Designing a minibinder for a CATRA-associated small protein

The target is a CATRA-Associated Small Protein domain-containing protein from Micromonospora, and the sequence used may be one domain of it. The site is mostly helical and mixes charged and hydrophobic side chains.

Target sequence: MAKQLYRDLVMLRNLLEAAANWRLTPDDWQLAAKAVDDLAAALTAPDLRDLDDVVEQFEAIVPGARAPVMSMDDPRLTAAPRRIEPRINEVIPLITDVIIRVDRDGQGSDTRPSAADVR

Starting binder, 69 residues: MEERFSEELIADLLEELYELADEDDKEVIKDLKKMFKESSKDNLDILYLAMRRLKRRLERRRERERERQ

Predicted structure:
Amino acid sequence: MAKQLYRDLVMLRNLLEAAANWRLTPDDWQLAAKAVDDLAAALTAPDLRDLDDVVEQFEAIVPGARAPVMSMDDPRLTAAPRRIEPRINEVIPLITDVIIRVDRDGQGSDTRPSAADVR
Amino acid sequence: MEERFSEELIADLLEELYELADEDDKEVIKDLKKMFKESSKDNLDILYLAMRRLKRRLERRRERERERQ
């Protein structure tokens, strides 16, 4: 459903905008980098069929990045590596472009669900 | 024009969860609604991800029920 795609895209953009504040281990930054690359790839597909898998990848990362009180002094926590930060910034506008497309397709109120468009 | 992540998106997802849920699931979703009202704006993304995980589980369960027909 286009509503779910819209919501997921807006949430993912919000997450990436906040990633500059994340503190992760190097291993978790590798997972985040893969998730960002997978997001970029998912955005190229017109039906966004892989977007749910990308959301699932961030589900595994984000709670740990947002729980500093539970962090027991892991000395390996770092800010975003220099290689990863530019990639995040590159992907954010790609998400915006797709949000605009999905929003336009879903914004026309519910007055015209048309079987003719199927044909 | 940029759309922002907002409480409206959380509320829409909650409404979908109510539509997917059985009677037994509705108590859990009621708890999520309470958490939504108590959460700060800084934690809305974590709440969203928890709700998406629940939605994925409910959809997979309904798909399994369909395959048994």

All structures and outcomes here are computed, so any shift in binding is a prediction and not a measurement. Each candidate is made from, and compared with, the best design so far, called the template. Changed residues always belong to the binder.

Problem. What does Glu16Lys, in helix 1, do?

Solution. The predicted effect is strongly negative. Glu16 forms a salt bridge with target Arg7, whereas the candidate has no reliable bound position. Lysine probably turns attraction into repulsion. The starting design remains the template.

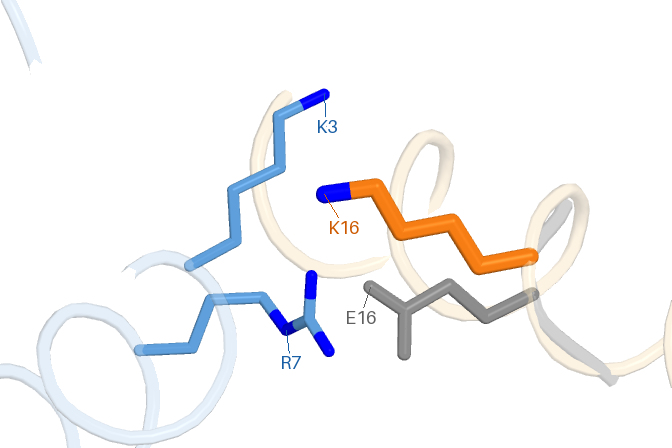
Glu16Lys overlaid on the template pose near target Lys3 and Arg7, with the old side chain gray, the new one orange and target residues blue. These views use one predicted model apiece and draw its polar contacts as dashes; only those that persist from model to model count as bonds in the text.

Problem. How do Asp45Ile, Arg52Leu and Arg56Tyr, all in helix 3, fare together?

Solution. They have a large negative predicted effect, with no dependable complex. All replace salt-bridging residues: Asp45 pairs with target Arg66, Arg52 with target Asp8 and Asp52, and Arg56 with target Asp52 and Glu59. Uncharged replacements cannot keep these pairs, though no single change can be blamed.

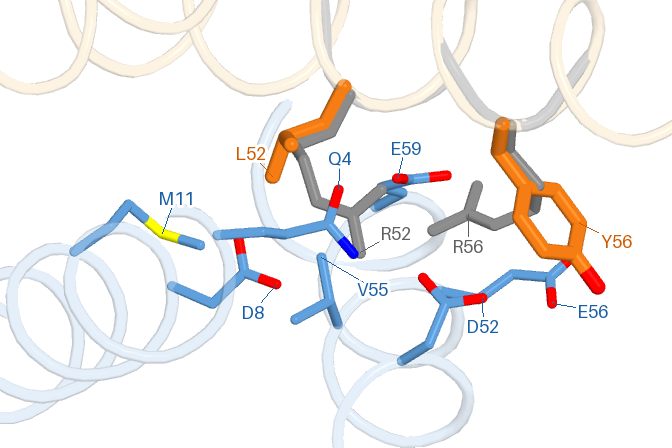
Arg56Tyr and Arg52Leu overlaid on the template pose near target Asp8, Asp52, Glu56 and Glu59.

Problem. What follows from Leu9Ile, Leu13Met and Glu16Lys in helix 1?

Solution. The predicted effect is sharply negative, and placement is uncertain. In the template, Leu9 rests against target Tyr6, Arg7 and Val10, and Leu13 against Arg7. Glu16Lys is damaging enough alone, so little is learned about the two conservative changes.

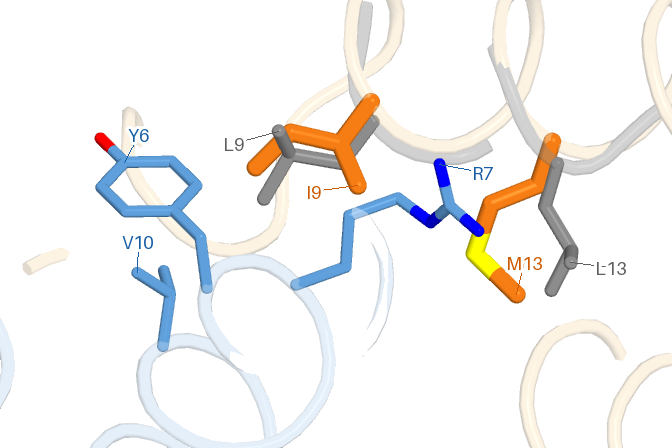
Leu9Ile and Leu13Met overlaid on the template pose near target Tyr6, Arg7 and Val10.

Problem. Consider Glu3Gln in the opening loop, with Tyr48Ile and Arg52His in helix 3. What happens?

Solution. The set is strongly negative in predicted effect and yields no trustworthy pose. Glu3 hydrogen-bonds to target Tyr6 but lies near the like-charged Asp103. Tyr48 hydrogen-bonds to target Asp8, which isoleucine's side chain cannot do, and histidine is shorter than Arg52 and mostly neutral. Weakening both links to Asp8 may outweigh any relief from glutamine.

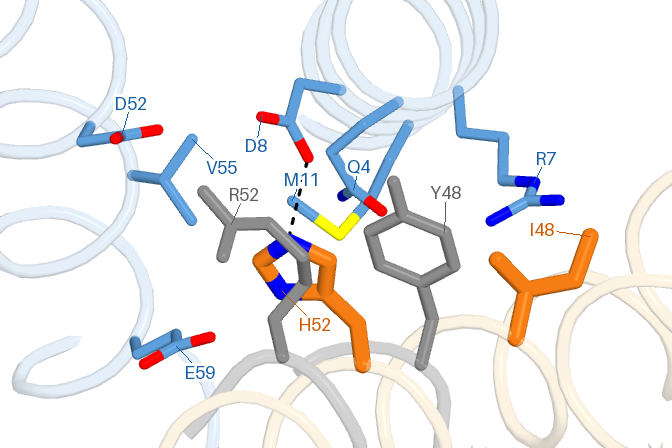
Arg52His and Tyr48Ile near target Arg7, Asp8, Met11 and Asp52.

Problem. What comes of Leu49Asp, Lys55Glu and Arg56Leu in helix 3?

Solution. A large negative effect is predicted, without a credible docking position. Leu49 touches target Met11, Glu59 and Val62, an unwelcoming setting for an acid. Lys55 hydrogen-bonds to target Gln4, and leucine cannot make Arg56's salt bridges. Any of these could contribute.

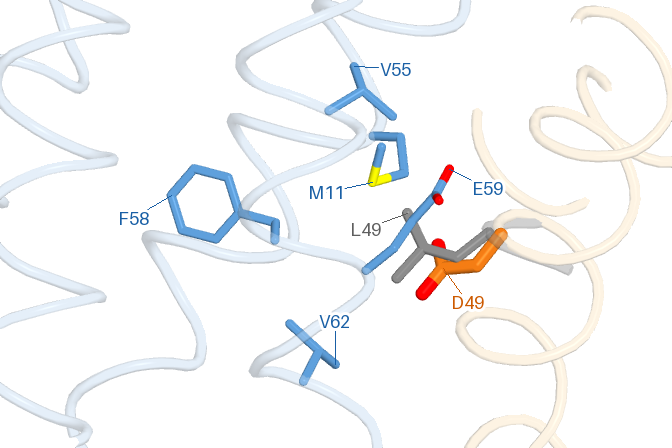
Leu49Asp overlaid on the template pose near target Met11, Glu59 and Val62.

Problem. How does Leu9Met in helix 1 fare with Asn43Ser and Leu49Val in helix 3?

Solution. The predicted effect is about neutral. Met9 and Val49 keep the leucines' target partners, and position 43 makes no lasting contact either way. New contacts from Asp45 to target Asn14 and from Arg53 to target Glu59 bring no net gain. Hydrophobic replacements seem tolerated, but the template stays.

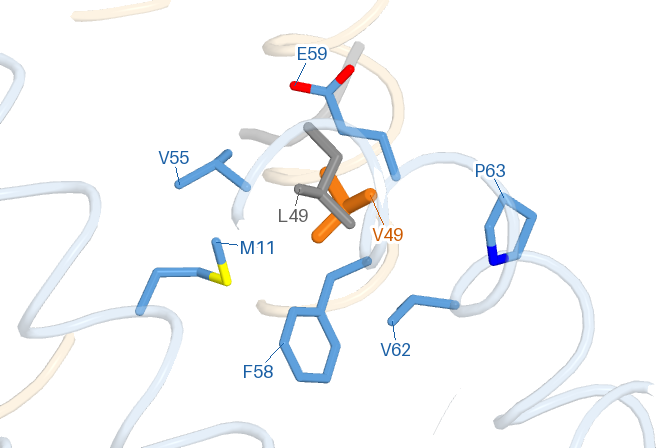
Leu49Val near target Met11, Glu59 and Val62.

Problem. What does Arg52Asn, in helix 3, do alone?

Solution. Its predicted effect is heavily negative, leaving no reliable pose. Arg52 lies against target Gln4 and bridges target Asp8 and Asp52. Asparagine is polar but short and uncharged, which suggests that polarity alone is insufficient.

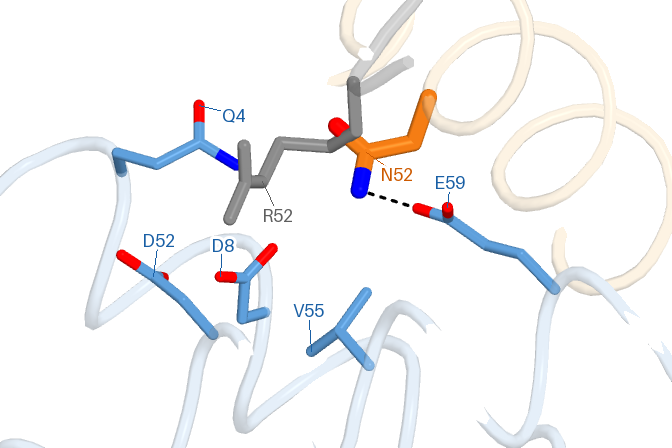
Arg52Asn near target Gln4, Asp8 and Asp52.

Problem. What does Leu49Phe, in helix 3, do alone?

Solution. The predicted effect is positive. Phenylalanine keeps target Met11 and Val62, gives up Glu59, and reaches Leu12, Leu15 and Val55. The larger ring probably fills this hydrophobic pocket more completely than leucine or valine. Elsewhere, binder Ser6 gains contact with target Met11 and Asn14, while Glu3 leaves target Tyr6. This candidate becomes the template.

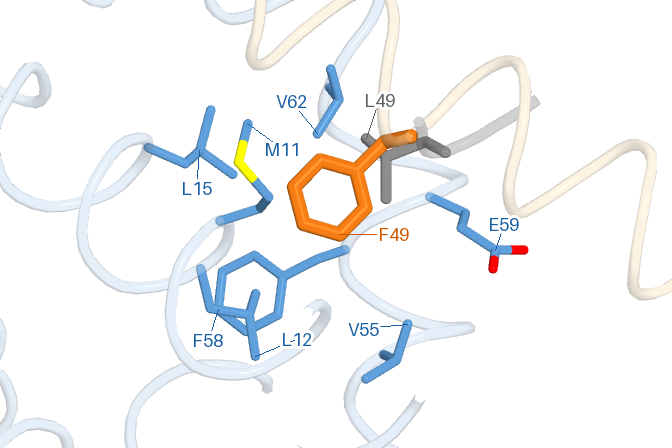
Leu49Phe near target Met11, Leu12, Leu15, Val55 and Val62.

Problem. How does Arg56Lys, in helix 3, compare with this template?

Solution. It is negative in predicted effect. Arg56 here bridges target Asp52, Glu56 and Glu59 and hydrogen-bonds to the Asp52 backbone. Lysine keeps only the Asp52 salt bridge, although binder Arg52 picks up one to Glu59. Arginine's broad guanidinium group appears better at engaging several acids at once.

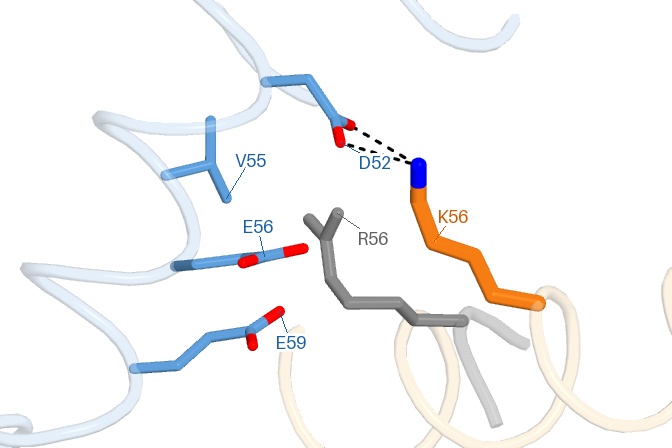
Arg56Lys near target Asp52, Glu56 and Glu59.

Problem. What is the result of Tyr48Leu in helix 3?

Solution. The predicted effect is strongly negative, and the binder cannot be placed with confidence. Tyr48 lies against target Arg7, Asp8 and Met11 and hydrogen-bonds to both the side chain and backbone of Asp8. Leucine lacks the ring and the hydroxyl, and either loss may matter.

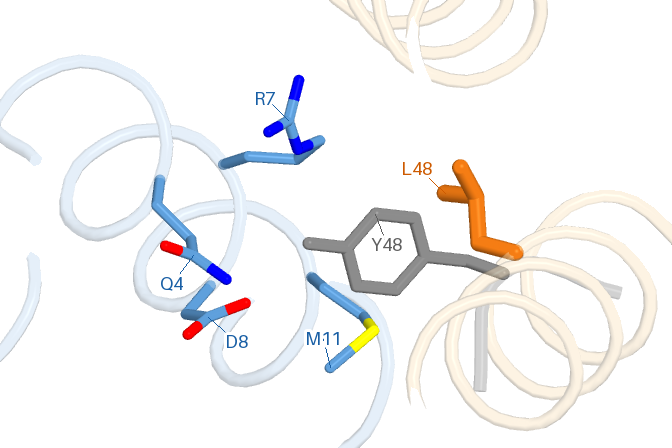
Tyr48Leu near target Arg7, Asp8 and Met11.

Problem. What happens with Leu9Phe in helix 1, Ser40Lys in a loop and Arg56Lys in helix 3?

Solution. Together they have a large negative predicted effect. Phe9 lacks the contact Leu9 now makes with target Met11, Lys56 again holds only target Asp52, and position 40 has no steady partner. Tyr48 also loses its packing against target Asp8. Arg56Lys probably contributes, but the source of the further decline is unclear.

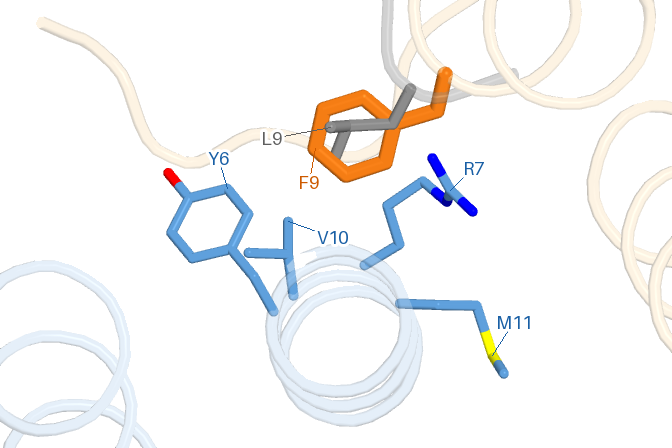
Leu9Phe near target Tyr6, Arg7, Val10 and Met11.

Problem. What does Leu9Phe do by itself?

Solution. The predicted effect is essentially nil. Like leucine, phenylalanine touches target Tyr6, Arg7, Val10 and Met11, so the extra bulk finds no new partner. This change alone therefore does not explain the previous result. The template keeps Leu9.

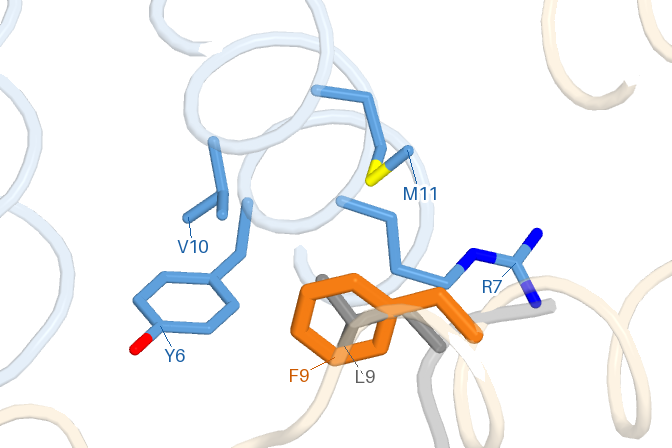
Leu9Phe beside target Tyr6, Arg7, Val10 and Met11.

Problem. How does Arg52Tyr, in helix 3, fare?

Solution. A steeply negative effect is predicted, with no dependable pose. Tyrosine is large and can hydrogen-bond, but cannot replace the salt bridges to target Asp8 and Asp52. Taken with asparagine, this suggests a need for positive charge on a long side chain.

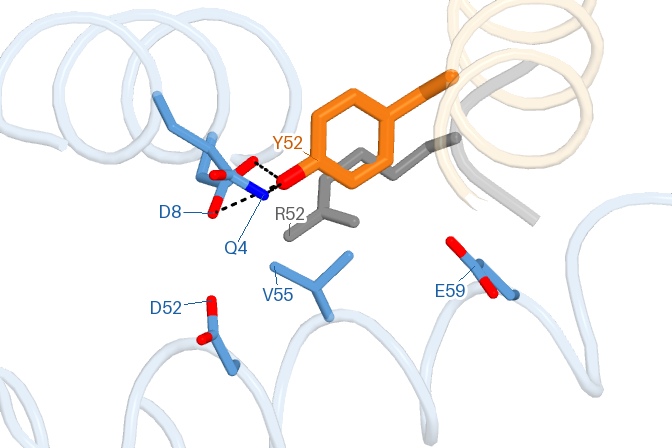
Arg52Tyr near target Asp8, Asp52 and Glu59.

Problem. What follows from Glu3His in the opening loop, Leu9Phe in helix 1 and Asp45Ile in helix 3?

Solution. The predicted effect is positive. Glu3 has no steady contact in the template, whereas His3 hydrogen-bonds to target Tyr6, makes a backbone hydrogen bond with Arg13, and touches Ile99 and Asp103. Asp45 touches only target Leu15, while Ile45 also covers Met11 and Asn14. Phe9 keeps leucine's partners.

Removing an acid near target Asp103 and adding hydrophobic surface near Met11 are both plausible benefits. Leu9Phe is neutral alone, but the other two changes cannot be separated. All three enter the template.

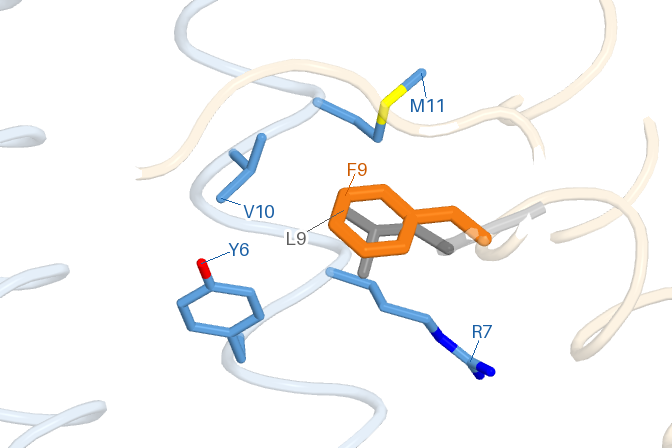
Leu9Phe with target Tyr6, Arg7, Val10 and Met11.

Problem. What does Leu13Thr, in helix 1, do?

Solution. Its predicted effect is strongly negative. Leu13 only grazes target Arg7, and threonine makes no lasting contact. His3 also loses its contacts with target Arg13, Ile99 and Asp103. The small local loss hardly explains the result, though threonine, a poorer helix former, may disturb the binder's own structure.

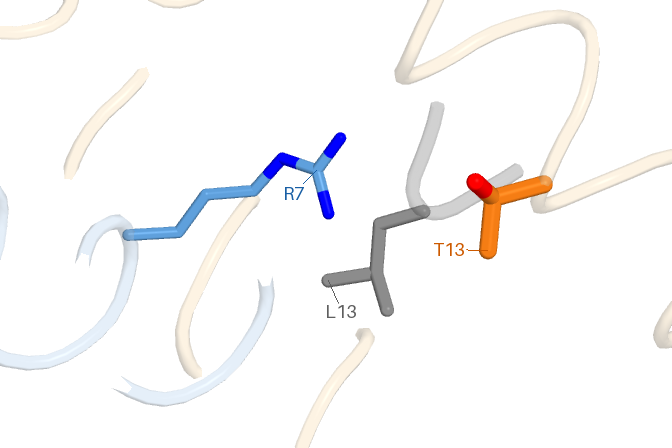
Leu13Thr near target Arg7.

Problem. What comes of Tyr48Leu, Arg56Tyr and Arg60Ala in helix 3?

Solution. The predicted effect is strongly negative, and no reliable complex emerges. The changes remove Tyr48's hydrogen bonds to target Asp8, Arg56's salt bridges, and Arg60's bridge to target Glu56. Tyr48Leu is very harmful alone, so the cost of the others is unknown.

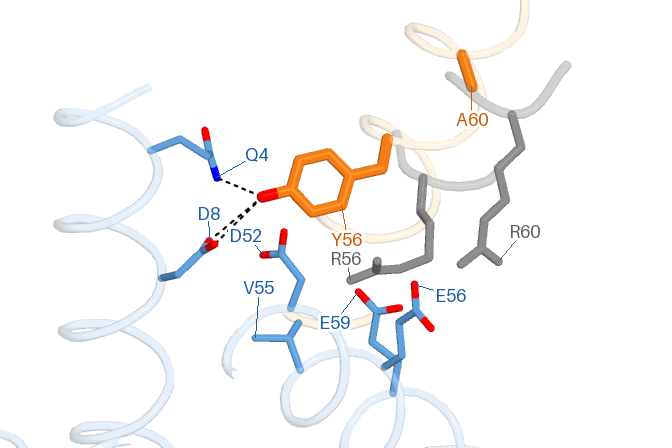
Arg56Tyr and Arg60Ala near target Asp52, Glu56 and Glu59.

The best design carries Glu3His, Leu9Phe, Asp45Ile and Leu49Phe. It is predicted to be far better than the start, with a confidently modelled interface.

Final sequence: MEHRFSEEFIADLLEELYELADEDDKEVIKDLKKMFKESSKDNLIILYFAMRRLKRRLERRRERERERQ

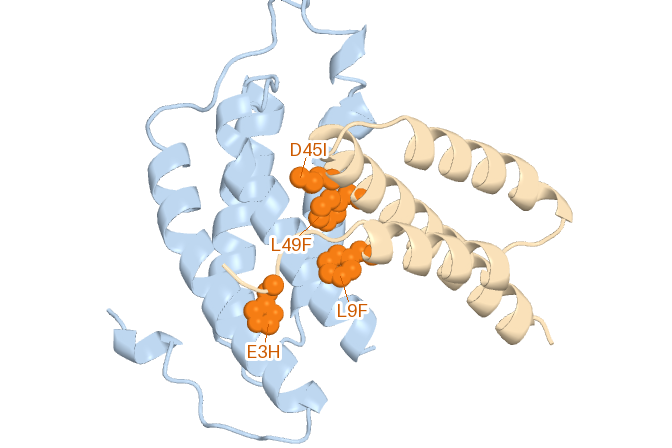
The final complex, with the target pale blue, the binder pale orange and side chains that differ from the start as orange spheres.

The predictions favor a hydrophobic center flanked by matched charges. At the center, binder Phe49 fills the pocket of target Met11, Leu12, Leu15, Val55 and Val62, and Tyr48 combines packing with hydrogen bonds to target Asp8. Around them, Glu16 pairs with target Arg7, Arg52 with target Asp8 and Asp52, and Arg56 with target Asp52, Glu56 and Glu59. His3 and Ile45 are favored as part of a combination, and position 9 accepts leucine or phenylalanine. The predictions argue against reversing the charge at 16, removing it at 52, using lysine at 56 or leucine at 48, and replacing Leu13 with threonine, despite its slight contact with the target.